A helical surface crowded with arginines and lysines poses an awkward chemical problem: a binder has to accommodate their positive charges, their long hydrocarbon stems, and the leucines and tyrosines lying between them. That was the site here, on small ribosomal subunit protein uS15 from Metallosphaera sedula. All structures were predicted and all binding outcomes inferred from them, with nothing measured.

Target sequence: MNKRRANGSSHSTRPVRTGSPKWVRFSREEVEMLIEELAKKGYTPSMIGIVLRDQYGIPLAKPIIGKKVNQFLKDKGLASQIPEDLFNLIRRAVNVRRHLNEYPGDKTAKKGLEEIESKIRRLSRYYKRVEKLPQDWTYDPAKAELLVSASS

Starting minibinder, 66 residues: QSLLERNRDEVEEVLETDEEEDMFEVYLDFQDDPGAPEELRRDLRRFERRIERRLRRYLRRLRRNQ

The binder met the target through its second and third helices and the loop joining them. A script chose each round's mutations and applied them to the parent sequence, meaning the best design up to that point.

Round 1 made D22H in helix 2, where Asp22 formed a salt bridge with the target's Arg125. Computed binding went up sharply, and the mutation was carried forward. His22 donated or accepted a hydrogen bond at the backbone of target Arg122 and rested against Arg125 and Tyr126. A ring that combines polar bonding with a flat packing surface probably suited this spot better than a lone charge pair.

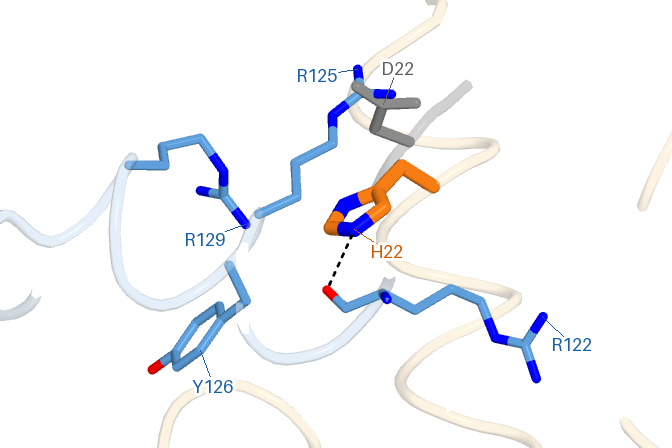
D22H, with the old side chain gray, the new one orange, and target Arg122, Arg125, Tyr126 and Arg129 blue. In every panel, a dashed line is a polar contact in that particular model; the text follows the consensus of the predictions, so the two can differ.

Round 2 paired V26L with A36V. Val26, in helix 2, leaned on the target's Arg122, while Ala36 in the loop had no consistent partner. The pair was predicted to be harmless but no improvement, so the parent sequence stood. Leu26 additionally reached target Leu123 and Tyr126, and binder His22 gained packing on Arg122, but binder Met23 lost Tyr126. Val36 found no partner either.

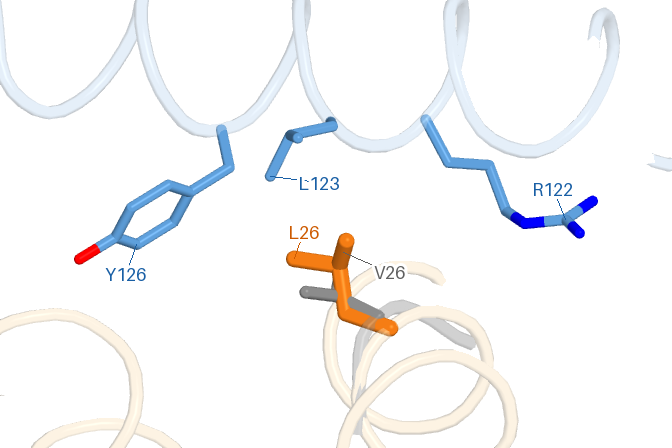
V26L beside target Arg122, Leu123 and Tyr126.

Round 3 tried V26L alone, again replacing the valine against target Arg122. The predicted effect was negative, and it was dropped. The same contacts were exchanged, and binder Asp43 also stopped packing against target Tyr126. Leucine may have competed with its neighbors for that ring.

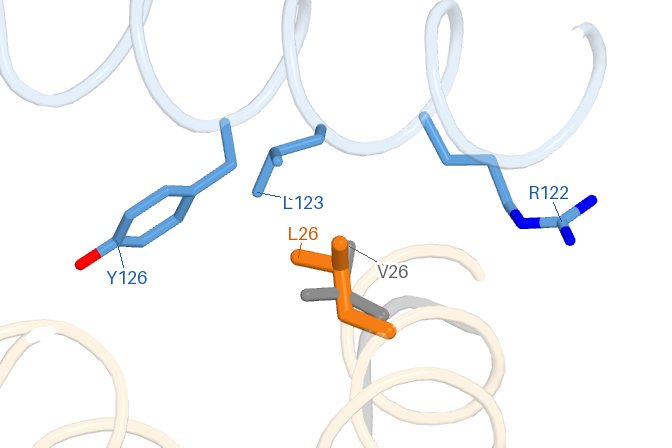
V26L with target Arg122, Leu123 and Tyr126.

Round 4 combined H22W, E25Q, V26E and E39W. His22 had engaged target Arg122, Arg125 and Tyr126, Glu25 and Val26 had touched Arg122, and Glu39 in helix 3 had paired with Lys132. The variant was predicted to bind far more weakly and was discarded. It could not be placed reliably on the target, so its contacts offered no explanation. Putting a charge at a packing position and removing a salt bridge were both plausible costs.

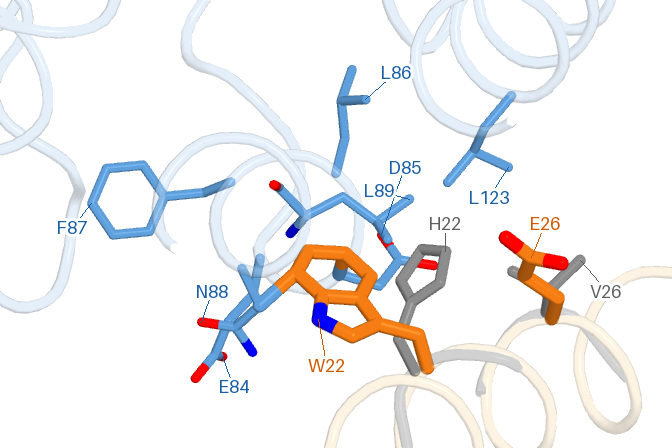
H22W and V26E, with the old binder overlaid on the new pose, near target Asp85, Leu89 and Leu123.

Round 5 introduced D18Y, H22D, F30V and L40I. Besides His22, these replaced Asp18, salt-bridged to target Arg125, Phe30, which lay on Leu89 and Leu123, and Leu40, which met Tyr126 from helix 3. Computed binding fell steeply, leaving the parent sequence in place. No trustworthy binding arrangement emerged. Undoing the first round's gain probably contributed, though the four effects could not be separated.

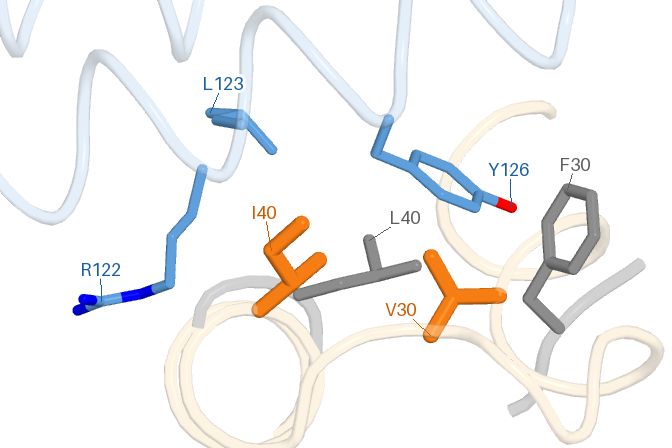
L40I and F30V near target Arg122, Leu123 and Tyr126, with the old binder superposed on the new pose.

Round 6 made A36V in the loop and E48Q in helix 3, at positions with no persistent target contact. The pair was predicted to be slightly helpful and joined the parent sequence. Neither new residue engaged the target, so contacts did not explain the gain. The difference between rounds 2 and 3 hinted at some benefit from Val36, at least alongside Leu26.

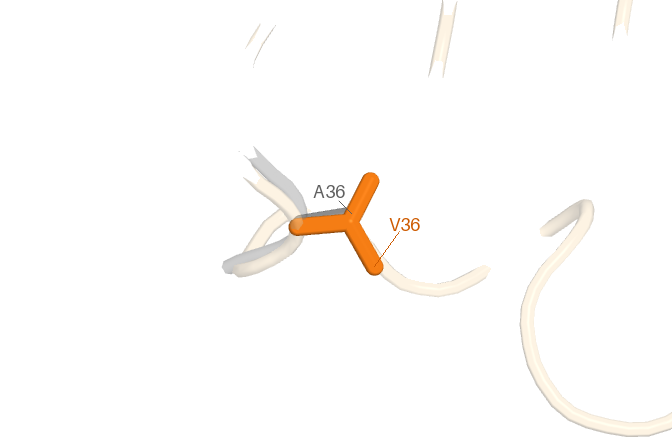
A36V, with no target residue near enough to draw.

Round 7 applied V26L to this updated background, where Val26 still touched target Arg122. Computed binding hardly moved, and valine stayed. Leucine again added target Leu123 and Tyr126 while binder Met23 lost Tyr126, which looked like a roughly even trade.

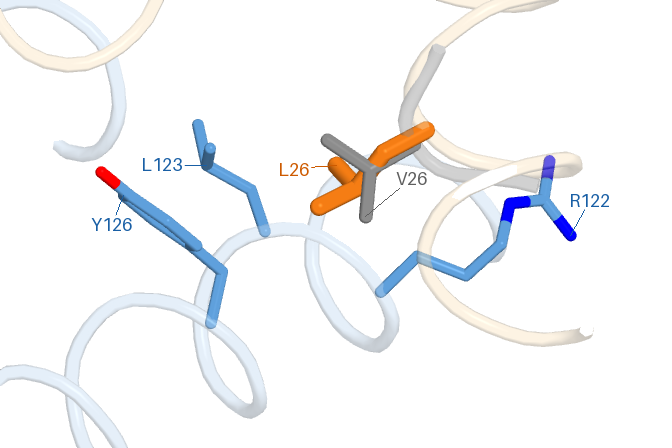
V26L facing target Arg122, Leu123 and Tyr126.

Round 8 tested D29Q in helix 2. Asp29 lay against the target's Lys119 and formed a salt bridge with Arg122. This single mutation was predicted to destabilize the complex severely and was rejected. The binder's position became uncertain. Glutamine can hydrogen-bond, but it is neutral and longer than aspartate, suggesting that a short, charged side chain between these two basic residues helped anchor the helix.

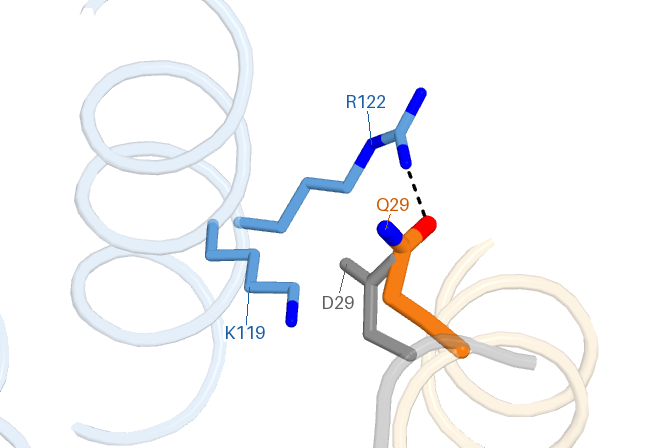
D29Q next to target Lys119 and Arg122.

Round 9 brought together H22E, E25Y, D29E and L40N. His22, Glu25 and Asp29 all contacted target Arg122, His22 by now also hydrogen-bonded to Arg129, and Leu40 sat on Tyr126. The predicted effect was strongly negative, and nothing was kept. With no dependable model of the complex, the cause stayed open, although removing two of the side chains around target Tyr126 was a reasonable suspect.

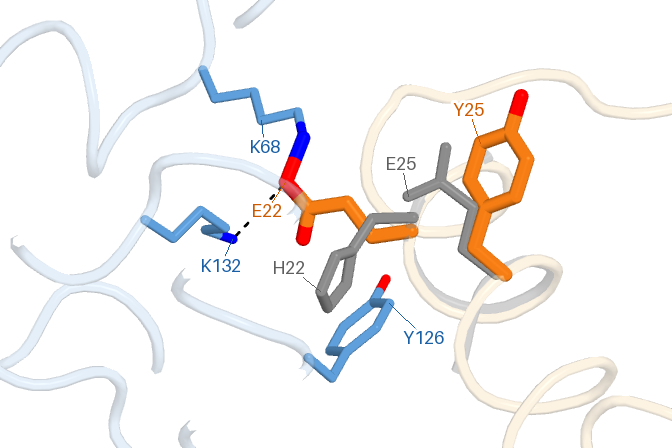
H22E and E25Y, with the old binder laid over the new pose, and target Lys68, Tyr126 and Lys132.

Round 10 consisted of D18W, D29E, F30L and L40F. The two aspartates had paired with target Arg125 and Arg122, Phe30 had covered Leu89 and Leu123, and Leu40 had touched Tyr126. The set was predicted to be very harmful and was discarded. Again the binder had no convincing placement. Three of these swaps preserved chemical class, so either side-chain shape mattered or losing the Asp18 salt bridge was costly, and perhaps both.

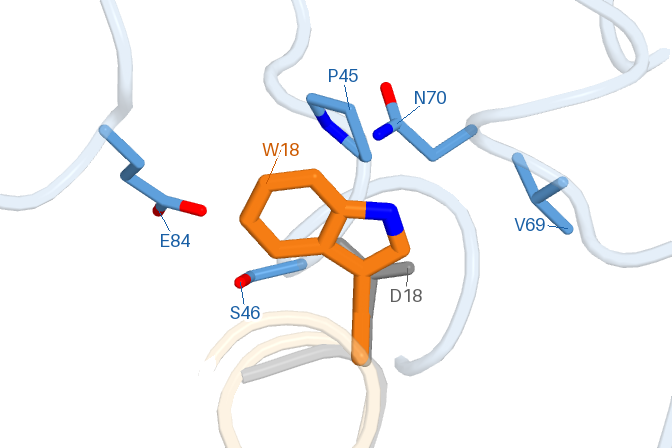
D18W, with the old binder aligned to the new pose, near target Pro45, Ser46, Val69, Asn70 and Glu84.

Round 11 made H22W, V26L, Q31M and E39M. His22 sat among target Arg122, Arg125, Tyr126 and Arg129, Val26 touched Arg122, Glu39 paired with Lys132, and Gln31 in the loop had no regular partner. Computed binding was essentially unchanged, as was the parent sequence. Trp22 kept the backbone hydrogen bond and packed against all four residues, Leu26 made its usual contacts, Met39 lay against Lys132, and Met31 stayed free. Binder Met23 and Pro37 lost target Tyr126 and Asp85, respectively. Tryptophan could evidently fit at position 22, making it an unlikely sole cause of the round 4 result.

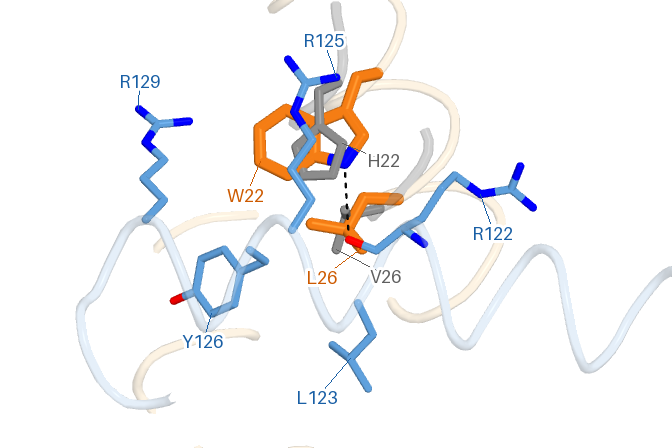
H22W and V26L among target Arg122, Leu123, Arg125, Tyr126 and Arg129.

Round 12 combined R6E, V11T, V26L and P37S. Arg6 in a loop and Val11 in helix 1 had no stable target contacts, while Val26 touched target Arg122 and the loop residue Pro37 rested on Asp85. The variant was predicted to bind more tightly and became the parent sequence. Ser37 made a backbone hydrogen bond with Asp85 and another hydrogen bond to target Tyr127, and binder Glu39 gained contact with Val130. Leu26 again took over from Met23 at Tyr126, while Glu6 and Thr11 remained uninvolved. Serine offers a backbone NH and a hydroxyl that proline lacks, an attractive explanation, though P37S was not isolated.

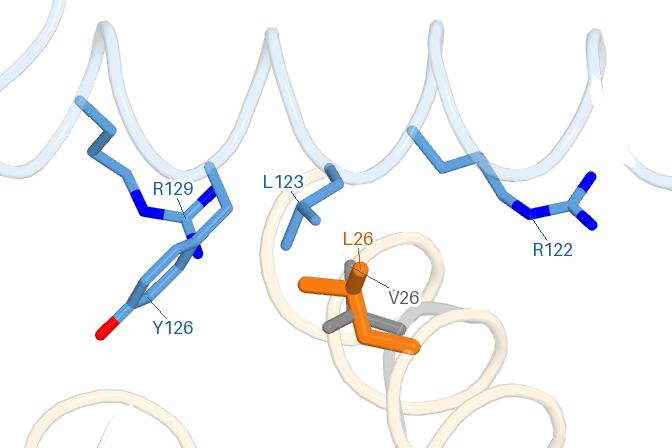
V26L alongside target Arg122, Leu123, Tyr126 and Arg129.

Round 13 made the reversion L26V, shortening the leucine that spanned target Arg122, Leu123 and Tyr126. The predicted effect was neutral, and leucine was retained. Val26 reached only Arg122, binder Met23 recovered Tyr126, and binder Glu39 lost Val130. The previous gain therefore probably owed more to the other three mutations.

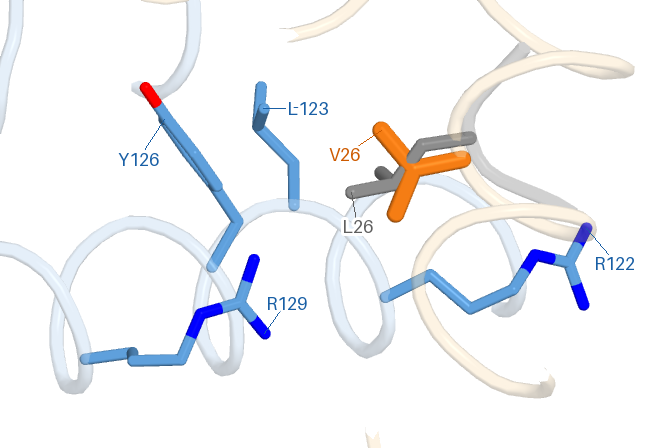
L26V alongside target Arg122, Leu123, Tyr126 and Arg129.

Round 14 tried F30D in helix 2, where Phe30 covered the target's Leu89, Lys119 and Leu123. Computed binding went down, so phenylalanine stayed. Asp30 made no lasting contact, and binder Glu39 and Asp43 lost packing. Binder Met23 regained Tyr126 and Asp33 found salt bridges to target Arg92 and Lys119, but these apparently could not replace an aromatic ring over a hydrophobic patch.

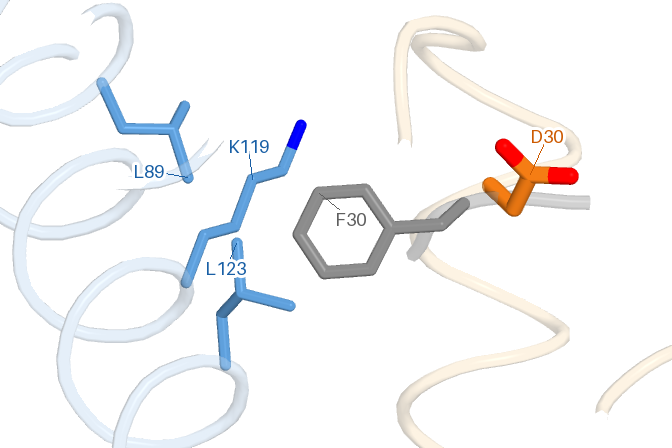
F30D opposite target Leu89, Lys119 and Leu123.

Round 15 paired M23D with D43I. Met23 in helix 2 only grazed target Tyr126 and Arg129, whereas Asp43 in helix 3 both hydrogen-bonded to and packed against Tyr126. The pair was predicted to destabilize the complex greatly and was dropped. Asp23 gained a salt bridge to Arg129, but Ile43 scarcely reached Tyr126. Binder His22 and Ser37 lost their hydrogen bonds to Arg129 and Tyr127, amid other rearrangements. Isoleucine's inability to bond with the tyrosine hydroxyl may have mattered, as may Asp23 drawing Arg129 away from His22.

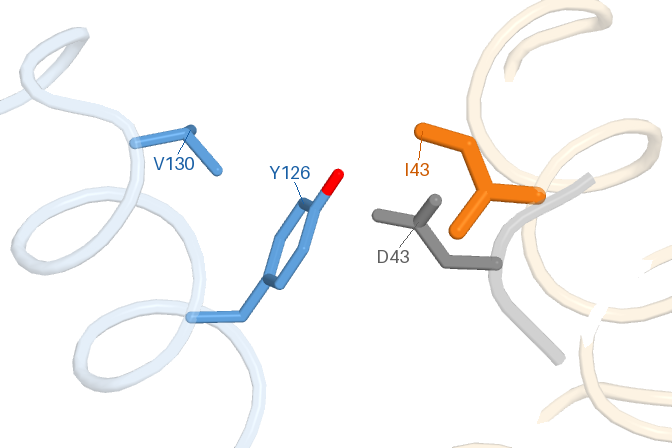
D43I near target Tyr126 and Val130.

Round 16 made S37K, replacing the loop serine bonded to target Asp85 and Tyr127. It was predicted to be slightly harmful, and serine was kept. Lys37 preserved the backbone hydrogen bond and lay against target Pro83, Asp85 and Tyr127, but the hydrogen bond to Tyr127 disappeared, as did binder Glu39's contact with Val130. The surviving backbone bond may have kept the penalty small.

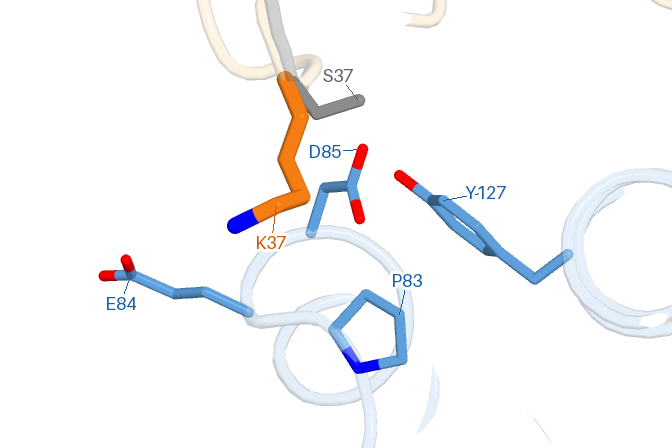
S37K beside target Pro83, Glu84, Asp85 and Tyr127.

Round 17 combined H22N and L26V. His22 contacted target Arg122, Arg125, Tyr126 and Arg129, and Leu26 spanned Arg122, Leu123 and Tyr126. The variant was predicted to bind more weakly and was not adopted. Asn22 kept the backbone hydrogen bond and the Arg125 contact but lost Tyr126 and Arg129, while Val26 touched only Arg122. Since L26V alone had been neutral, losing the histidine ring was the likelier cause.

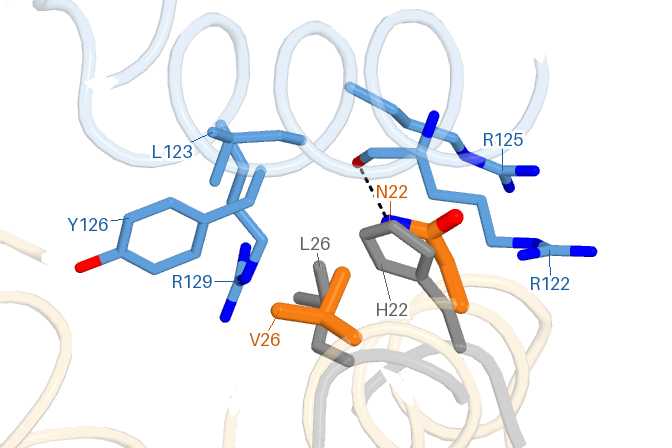
H22N and L26V among target Arg122, Leu123, Arg125, Tyr126 and Arg129.

The best design overall came from round 12 and was predicted to bind far more tightly than the start. It carried R6E, V11T, D22H, V26L, A36V, P37S and E48Q.

Its sequence: QSLLEENRDETEEVLETDEEEHMFELYLDFQDDPGVSEELRRDLRRFQRRIERRLRRYLRRLRRNQ

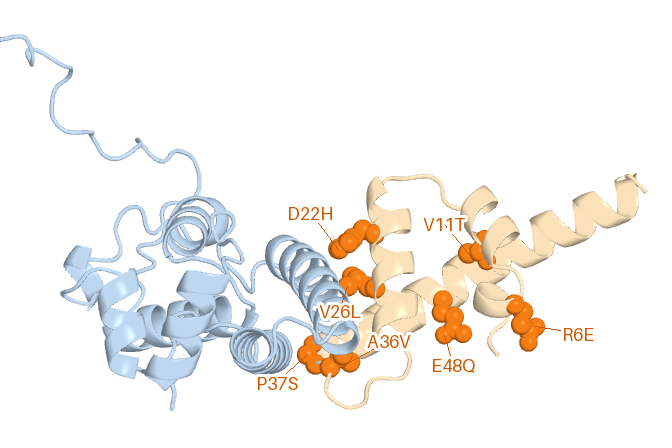
The whole final complex, with the target pale blue, the binder pale orange, and side chains that differ from the start as orange spheres.

Against this target, the predictions favored rings for packing, surrounded by well-placed acids. At binder position 22 they preferred a hydrogen-bonding ring against target Arg122, Arg125 and Tyr126, with histidine ahead of aspartate and apparently asparagine, and tryptophan tolerated in one combination. They favored Asp29 beside target Lys119 and Arg122, and Phe30 over Leu89 and Leu123. Position 26 accepted valine or leucine, depending on background, and position 37 did best with a serine bonding to target Asp85 and Tyr127. The best design also kept Leu40 and Asp43 on target Tyr126, and salt bridges from Asp18, Glu19 and Glu39 to target Arg125, Arg129 and Lys132, though none of these was tested singly.

The predictions argued against neutralizing Asp29 with glutamine and, less directly, against stripping the binder's contacts from target Tyr126. Changing several interface residues together usually fared badly. Nor did they support adding acids simply because the site was basic: at both positions 22 and 30, computed binding was better with a ring than with aspartate.